Sequence changes in a minibinder against a cupin type-2 domain-containing protein

The target was a cupin type-2 domain-containing protein: MSGCPTPTPKIISKRPSASWTRWSAAFSHQESEFFMPEIKVVHPDGLEVEIQSGAMTRLAGVSEKLTGSTGIHLAVATIPPHCASSAHYHVNCESAIYVVKGHGRFVIGDNLETELAIGPGDFIYVPAEAVHQPINDGAEDMEIIVARNTPVEIVVEVEPSKA

The starting binder was: QNPDEITPEELAVAKEFLDKELAKAKTPEEKKAARRGLEAVIAIANAGHSLDEMKRYMKDYKNKRIYDVRVKAYASVLKKRAQ

Backbone model:
């Protein structure tokens, strides 16, 4: 893990705005009625770059921002050879993960005490608040598809060892 | 630099709420939930979410009492932030 490139991600967040006029204009034809959910295709060059988790990059294809989703998020994550994500947990969502390629481990538990082997074709369930760290042990990129039951995740990074 | 990064003053406000939960906690799971509450409030603050966004993103949280404490703690952070 120490040999992995460590990019410096920027945190991009949407700041709230005061929207009292939205409810007062709720009776206007334009603001209350006309936005129907639409089927959308997001092509690879339109993916949203998300903040990295350790060496793991994330590209969202279904999200509140890109598609207006209200209950789901879908992303492709890539971990370079012999690299790992940060250890972390999700405050507000479950995750369903499919391993497209690569071999490695999910290290789990509050103290990262358990390792589960993963490889192509595996499905992984991660409950909310479960600490985990994906690790790519292989010589090729690990690619995983990550679905979440929230439009926006809230992530807490956990130090692997506090000593 | 993150302009939304929680400040020491905001953190202190959040800790007051979560320390009360820690003091009430009797089981390892309750103690863990209290400590996790502070971590969650910090993450939400650093992301710059509004109170309404926090509530919407956490609407399915199973433990109602823990959810309410986290919401109150974050509301207090935002009140401090507005100063």
């Amino acid at each position: 893990m120490s040999g992995c490139p460590t990019p410096t991600p920027k945190i991009i967040s949407k700041r709230p705005s005061a929207s009292w006029t939205r409810w007062s204009a709720a009776f206007s034809h334009q603001e209350s009625e006309f936005f129907m959910p639409e089927i959308k295709v997001v092509h690879p060059d339109g993916l949203e770059v998300e903040i990295q988790s350790g060496a793991m990059t994330r590209l969202a294809g279904v999200s509140e921002k890109l598609t207006g989703s209200t209950g789901i998020h879908l992303a492709v994550a890539t971990i370079p050879p012999h690299c790992a994500s940060s250890a972390h947990y999700h405050v507000n969502c479950e995750s369903a993960i499919y391993v497209v390629k690569g071999h490695g481990r999910f290290v789990i538990g509050d103290n990262l005490e358990t390792e589960l082997a993963i490889g192509p074709g595996d499905f992984i369930y991660v409950p909310a608040e479960a600490v985990h760290q994906p690790i790519n042990d292989g010589a090729e990129d690990m690619e995983i598809i990550v679905a979440r039951n929230t439009p926006v995740e809230i992530v807490v990074e956990v130090e692997p060892s506090k000593a | 630099q993150n302009p939304d990064e929680i400040t020491p003053e905001e953190l202190a406000v959040a800790k007051e709420f979560l320390d009360k939960e820690l003091a009430k906690a009797k089981t390892p799971e309750e103690k863990k939930a209290a400590r996790r509450g502070l971590e969650a409030v910090i993450a939400i603050a650093n992301a710059g979410h509004s109170l309404d966004e926090m509530k919407r993103y956490m609407k399915d949280y199973k433990n109602k009492r823990i959810y309410d404490v986290r919401v109150k703690a974050y509301a207090s952070v935002l009140k401090k932030r507005a100063q």

All structures and substitution effects described here were computational predictions, not measurements.

The first candidate, E39D, left predicted binding essentially unchanged, so the starting design was kept. In the binder's second helix, Glu39 had hydrogen-bonded to target Tyr89 and rested against target Val156. Aspartate, one carbon shorter, kept only the valine contact, suggesting that the hydrogen bond was dispensable.

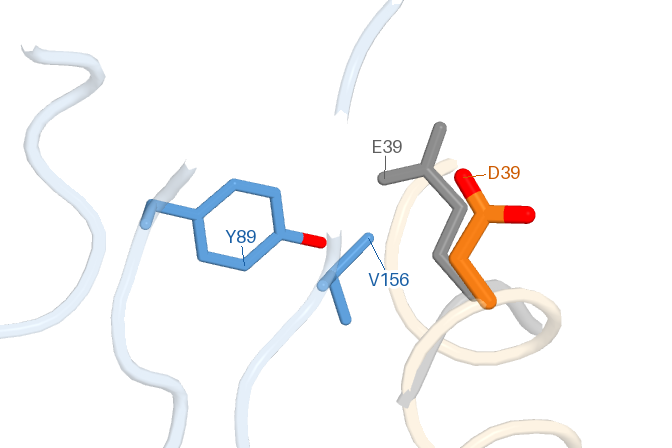
E39D beside target Tyr89 and Val156, with the old side chain in gray, the new one in orange and target residues in blue. Here and below, any dashes link polar atoms that lie close in one sampled model; only those that persist from model to model count as bonds in the text.

R36D+Y57D scored far below the starting design. Binder Arg36, in helix 2, had lain against target Tyr89, formed a salt bridge with Asp110 and hydrogen-bonded to the Glu129 backbone. Binder Tyr57, in helix 3, had hydrogen-bonded to target Glu64 and Asn92 while covering Pro151 and Val152. With both replaced, the binder could not be placed reliably. Acidic target residues may have repelled the aspartates, though neither substitution could be blamed alone.

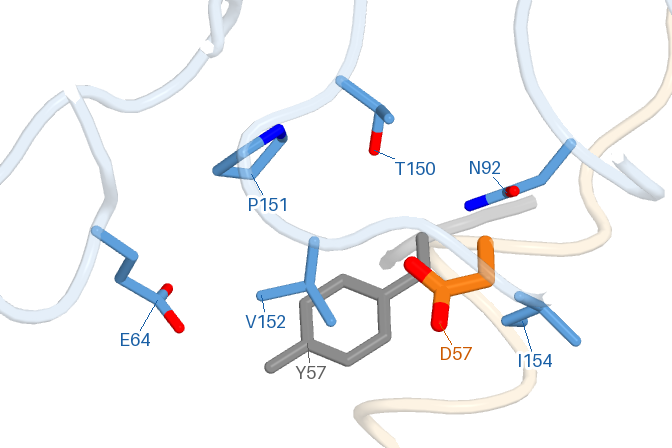
Y57D, overlaid on the earlier design's pose, near target Glu64, Asn92, Pro151 and Val152.

With E39F, predicted binding was reduced. Like aspartate, phenylalanine kept the contact with target Val156 and lost the hydrogen bond to Tyr89. Since aspartate had been tolerated, the ring's bulk or the missing negative charge was the likelier cause.

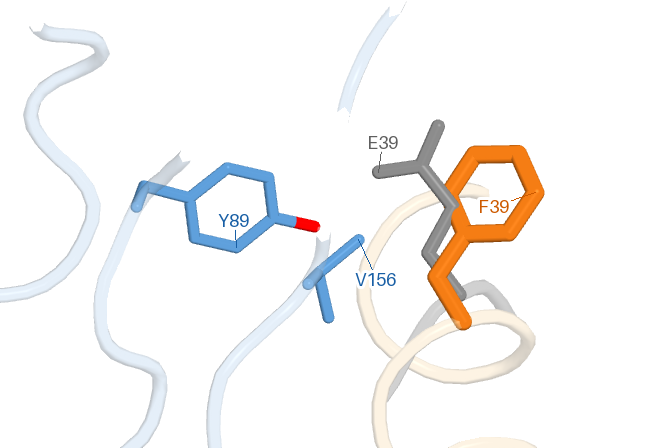
E39F with target Tyr89 and Val156.

A47S, further along helix 2, scored below the starting design. Neither alanine nor serine made a lasting contact with the target, so the contacts offered no explanation.

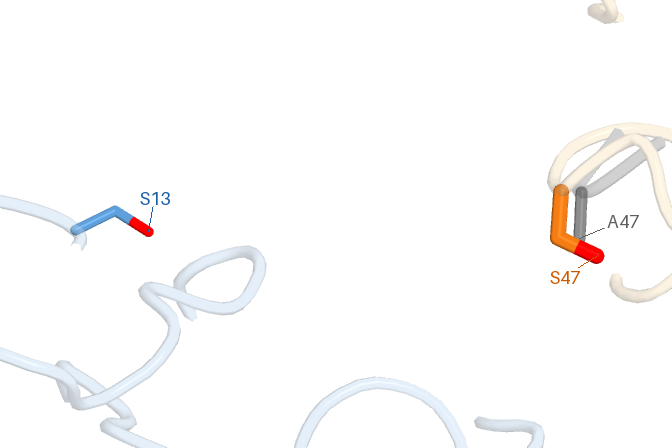
A47S near target Ser13.

A40W+A43V greatly reduced predicted binding. In helix 2, Trp40 lay on target Val91 as alanine had, while Val43 pressed against target Val156 where alanine had only grazed Ile154 through Val156. Binder Tyr57 and Met58 gained packing, but Tyr57 lost its backbone hydrogen bond with target Asn92. The added bulk may have changed how the helices seated.

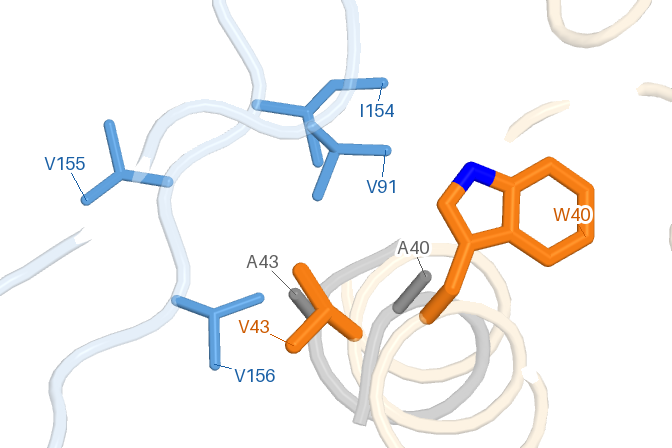
A40W+A43V with target Val91, Ile154, Val155 and Val156.

The next candidate, Y57N, scored far below the starting design. Asparagine touched target Asn92 but reproduced neither the tyrosine's hydrogen bonds nor its cover of Pro151 and Val152. The binder shifted, bringing its His49 against target Val152 and Ile154 and breaking the salt bridge from its Arg56 to target Glu64. Tyrosine's combination of a broad ring and a polar tip appeared to anchor this region.

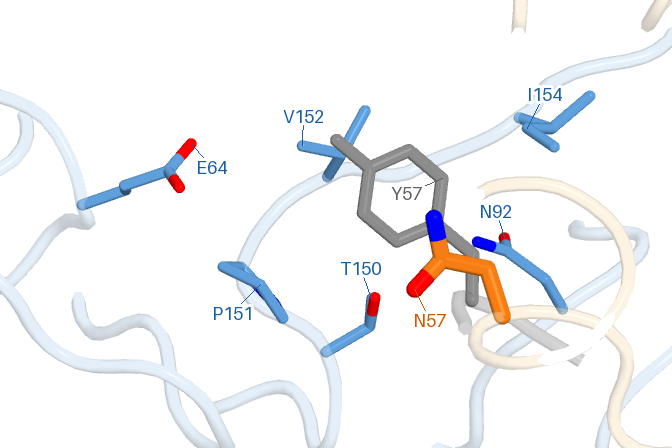
Y57N among target Glu64, Asn92, Pro151, Val152 and Ile154.

Predicted binding was also sharply reduced by A40F. The ring reached target Ile154 as well as Val91, and new contacts formed elsewhere. However, binder Glu39 left target Val156, Tyr57 lost its hydrogen bond to target Glu64, and Arg70 lost its salt bridge to target Glu129. A large residue at position 40 seemed to gain packing at the expense of the surrounding fit.

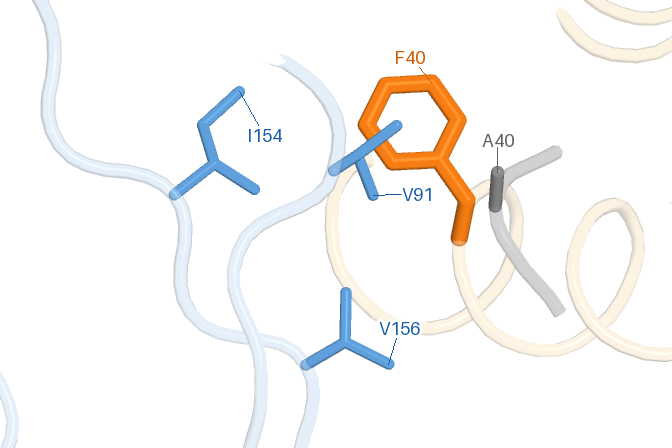
A40F with target Val91, Ile154 and Val156.

I44K+Y57I scored far below the starting design and gave no reliable binding pose. Binder Ile44, in helix 2, had rested on target Ile154. Lysine brought a charge to that hydrophobic contact, while isoleucine at 57 removed the ring and hydroxyl; either or both could have been responsible.

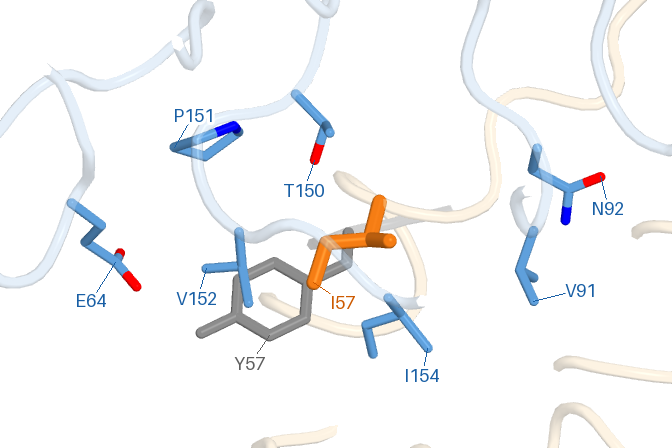
Y57I near target Glu64, Asn92, Pro151 and Val152.

A43R+A47L reduced predicted binding. Where the alanines had made little or no contact, Arg43 lay along target Ile154 and Val156 and hydrogen-bonded to the Val155 backbone, and Leu47 met target Ile154. Binder Tyr57 also reached that isoleucine, while Glu39 lost target Val156. Extra contacts were evidently not enough.

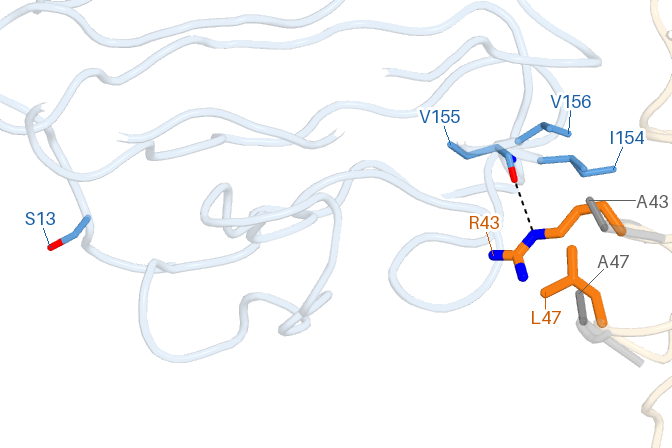
A43R+A47L with target Ser13, Ile154, Val155 and Val156.

N2V+A47W scored far below the starting design. Binder position 2, in a loop, had no stable target contact before or after. Trp47 merely brushed target Ser13, Lys14, Arg15, Glu153 and Val155, and the pose moved. Accommodating the large ring may have caused that movement, but its effect was not isolated.

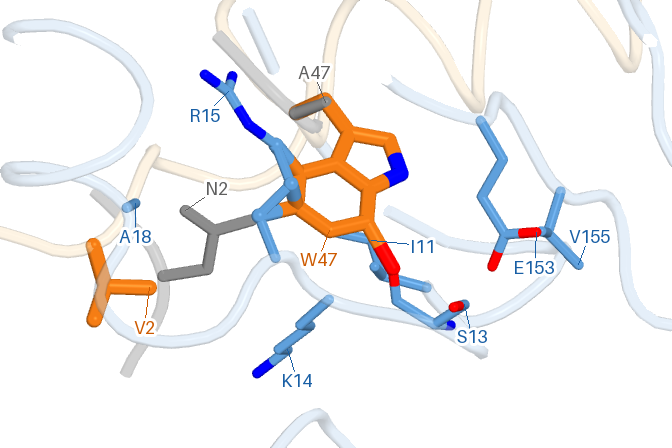
N2V+A47W, with the old binder overlaid on the new pose, near target Ser13, Lys14, Arg15, Glu153 and Val155.

A47D greatly improved predicted binding and became the best design so far. Alanine had made no lasting contact, and aspartate only grazed target Glu153 and Ile154, so direct contacts did not explain the gain. Longer-range attraction to target Lys14 and Arg15 was one possibility, consistent with no gain in the candidates carrying uncharged serine, leucine or tryptophan here. Asp47 was carried forward.

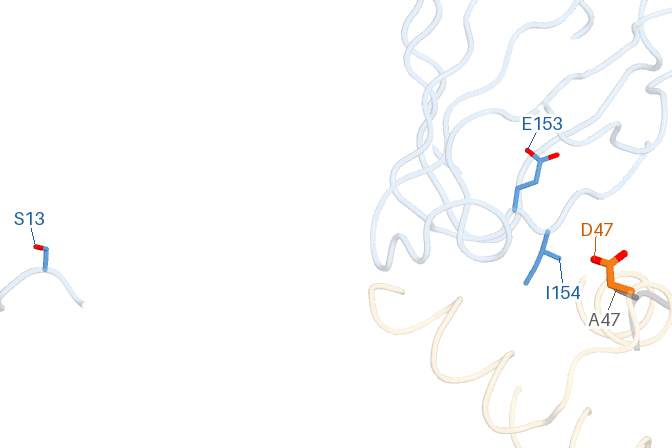
A47D with target Ser13, Glu153 and Ile154.

Adding S76A in helix 4 left predicted binding about the same, and it was not kept. Neither residue engaged the target, although binder Tyr57 gained packing against target Glu64.

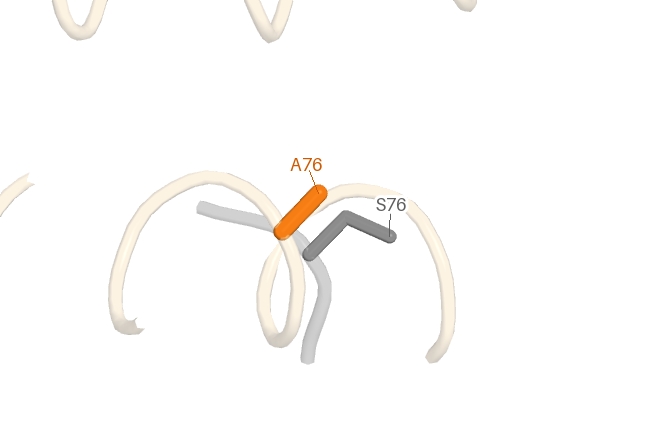
S76A, with no target residue close enough to show.

R70I+K72A, also in helix 4, scored above the A47D design, and both substitutions joined the best design so far. Ile70 gave up arginine's salt bridge to target Glu129, and position 72 had no stable target contact in either form. Meanwhile, binder Tyr57 settled against target Glu64 and binder Tyr61 against target Val91. Closer seating may have outweighed the lost salt bridge, but the two substitutions' contributions could not be separated.

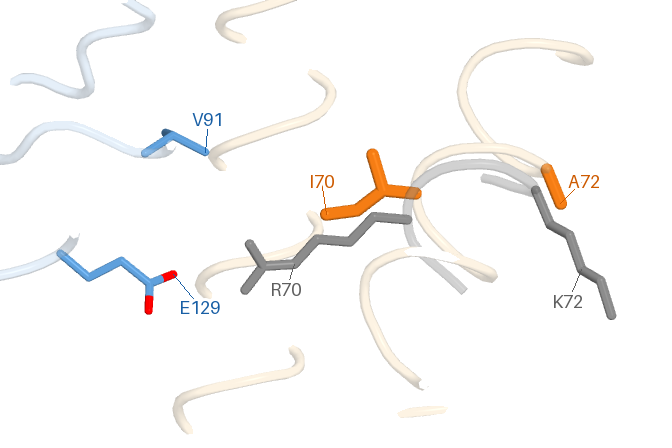
R70I+K72A with target Val91 and Glu129.

G48A, in the loop after helix 2, scored far below the best design so far. Neither residue held a target contact, yet the binder shifted and its Tyr57 lost the packing against target Glu64. Glycine permits backbone angles that alanine disfavors, so the turn may have needed it to position the helices.

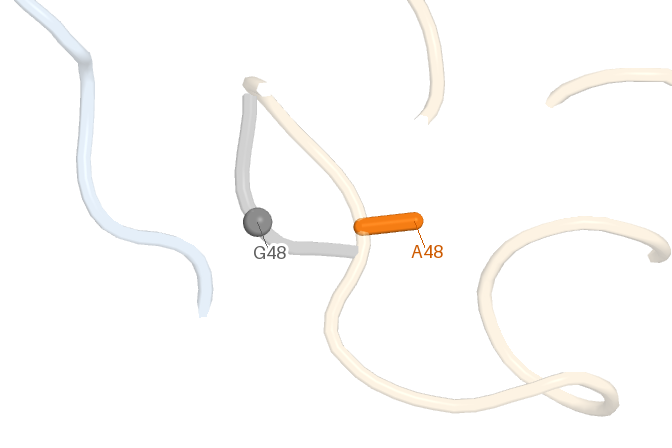
G48A, with the old binder overlaid on the new pose and no target residue close enough to show.

With R36K+Y61P, predicted binding was greatly reduced, and no dependable pose emerged. Lysine retained the charge but lacked the branched head of Arg36, which had engaged target Tyr89, Asp110 and Glu129. Proline constrained the binder loop where Tyr61 had touched target Val91 and hydrogen-bonded to Glu129. Both losses plausibly mattered.

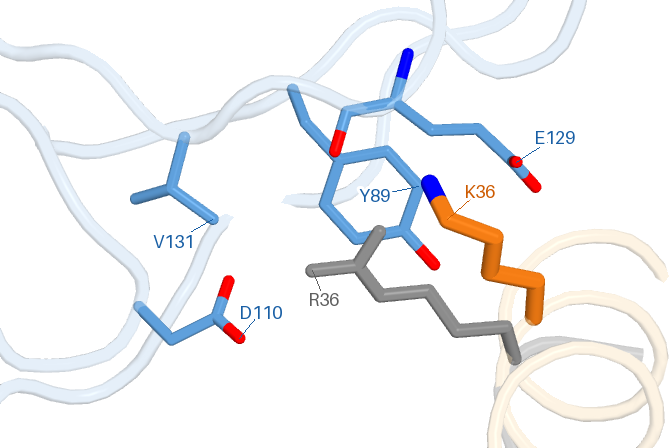
R36K, overlaid on the earlier design's pose, with target Tyr89, Asp110, Glu129 and Val131.

A43P scored far below the best design so far. Proline sat against target Ile154 and Val155, which alanine had only skimmed, and binder Arg36 gained a backbone hydrogen bond with target Tyr89. Proline lacks the amide hydrogen that a helix relies on, so strain in helix 2 was a likely cost.

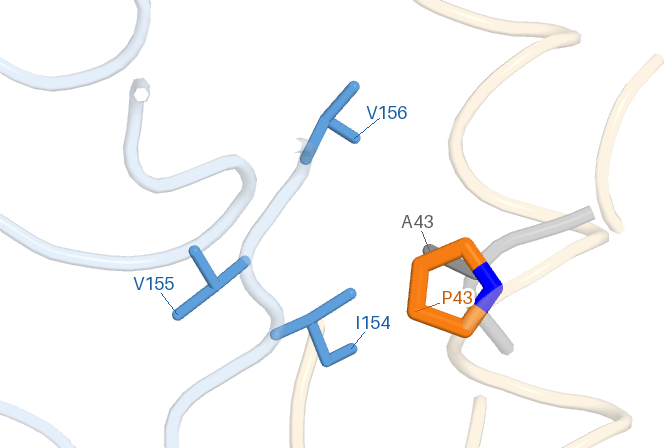
A43P beside target Ile154, Val155 and Val156.

A40F+I44M strongly reduced predicted binding. Phe40 extended beyond target Val91 to Tyr89 and Glu129, while Met44 preserved the contact with target Ile154. Binder Arg36 gained a salt bridge to target Glu129, but binder Tyr57 traded its packing on target Glu64 and Pro151 and its backbone hydrogen bond with Asn92 for contact with Ile154. As with A40F alone, bulk at 40 may have unsettled the tyrosine.

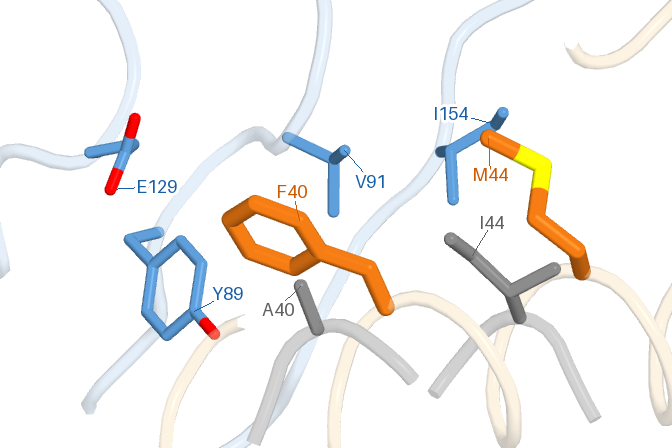
A40F+I44M with target Tyr89, Val91, Glu129 and Ile154.

The best design overall carried A47D+R70I+K72A, scored far above the start and had a confidently predicted interface: QNPDEITPEELAVAKEFLDKELAKAKTPEEKKAARRGLEAVIAIANDGHSLDEMKRYMKDYKNKRIYDVIVAAYASVLKKRAQ

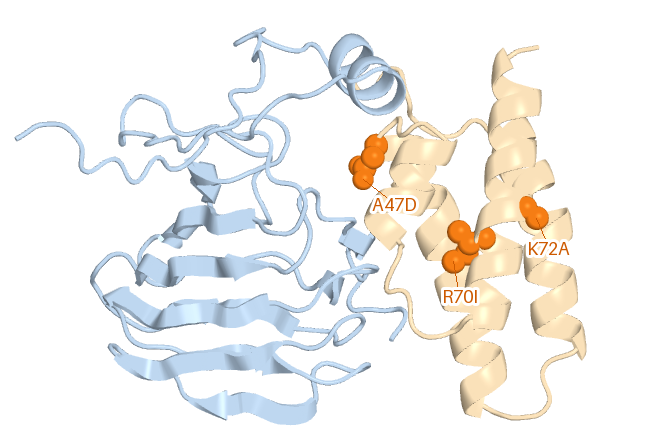
The final complex, with the target in pale blue, the binder in pale orange and the A47D+R70I+K72A side chains as orange spheres.

For this target, the predictions favored hydrophobic packing supported by polar contacts to acidic residues. Tyrosine at binder position 57 did both jobs, covering target Pro151 and Val152 and hydrogen-bonding to Glu64 and Asn92. Binder Lys32 and Arg36 supplied positive charge to target Asp110, as Arg56 did to target Glu64, and binder Tyr61 hydrogen-bonded to target Glu129. Binder Ala40, Ile44, Met58 and Tyr61 together covered target Val91 and Ile154. Positions 32, 56 and 58 were never varied, and 36, 44 and 61 changed only in pairs, so their requirements were less certain.

The predictions also favored acidic side chains at binder positions 39 and 47, small alanines at 40 and 43, glycine at 48, and Ile70 together with Ala72. They argued against replacing Tyr57, putting proline in helix 2, or placing an aromatic ring at 39 or 40, even where the larger residue added contacts.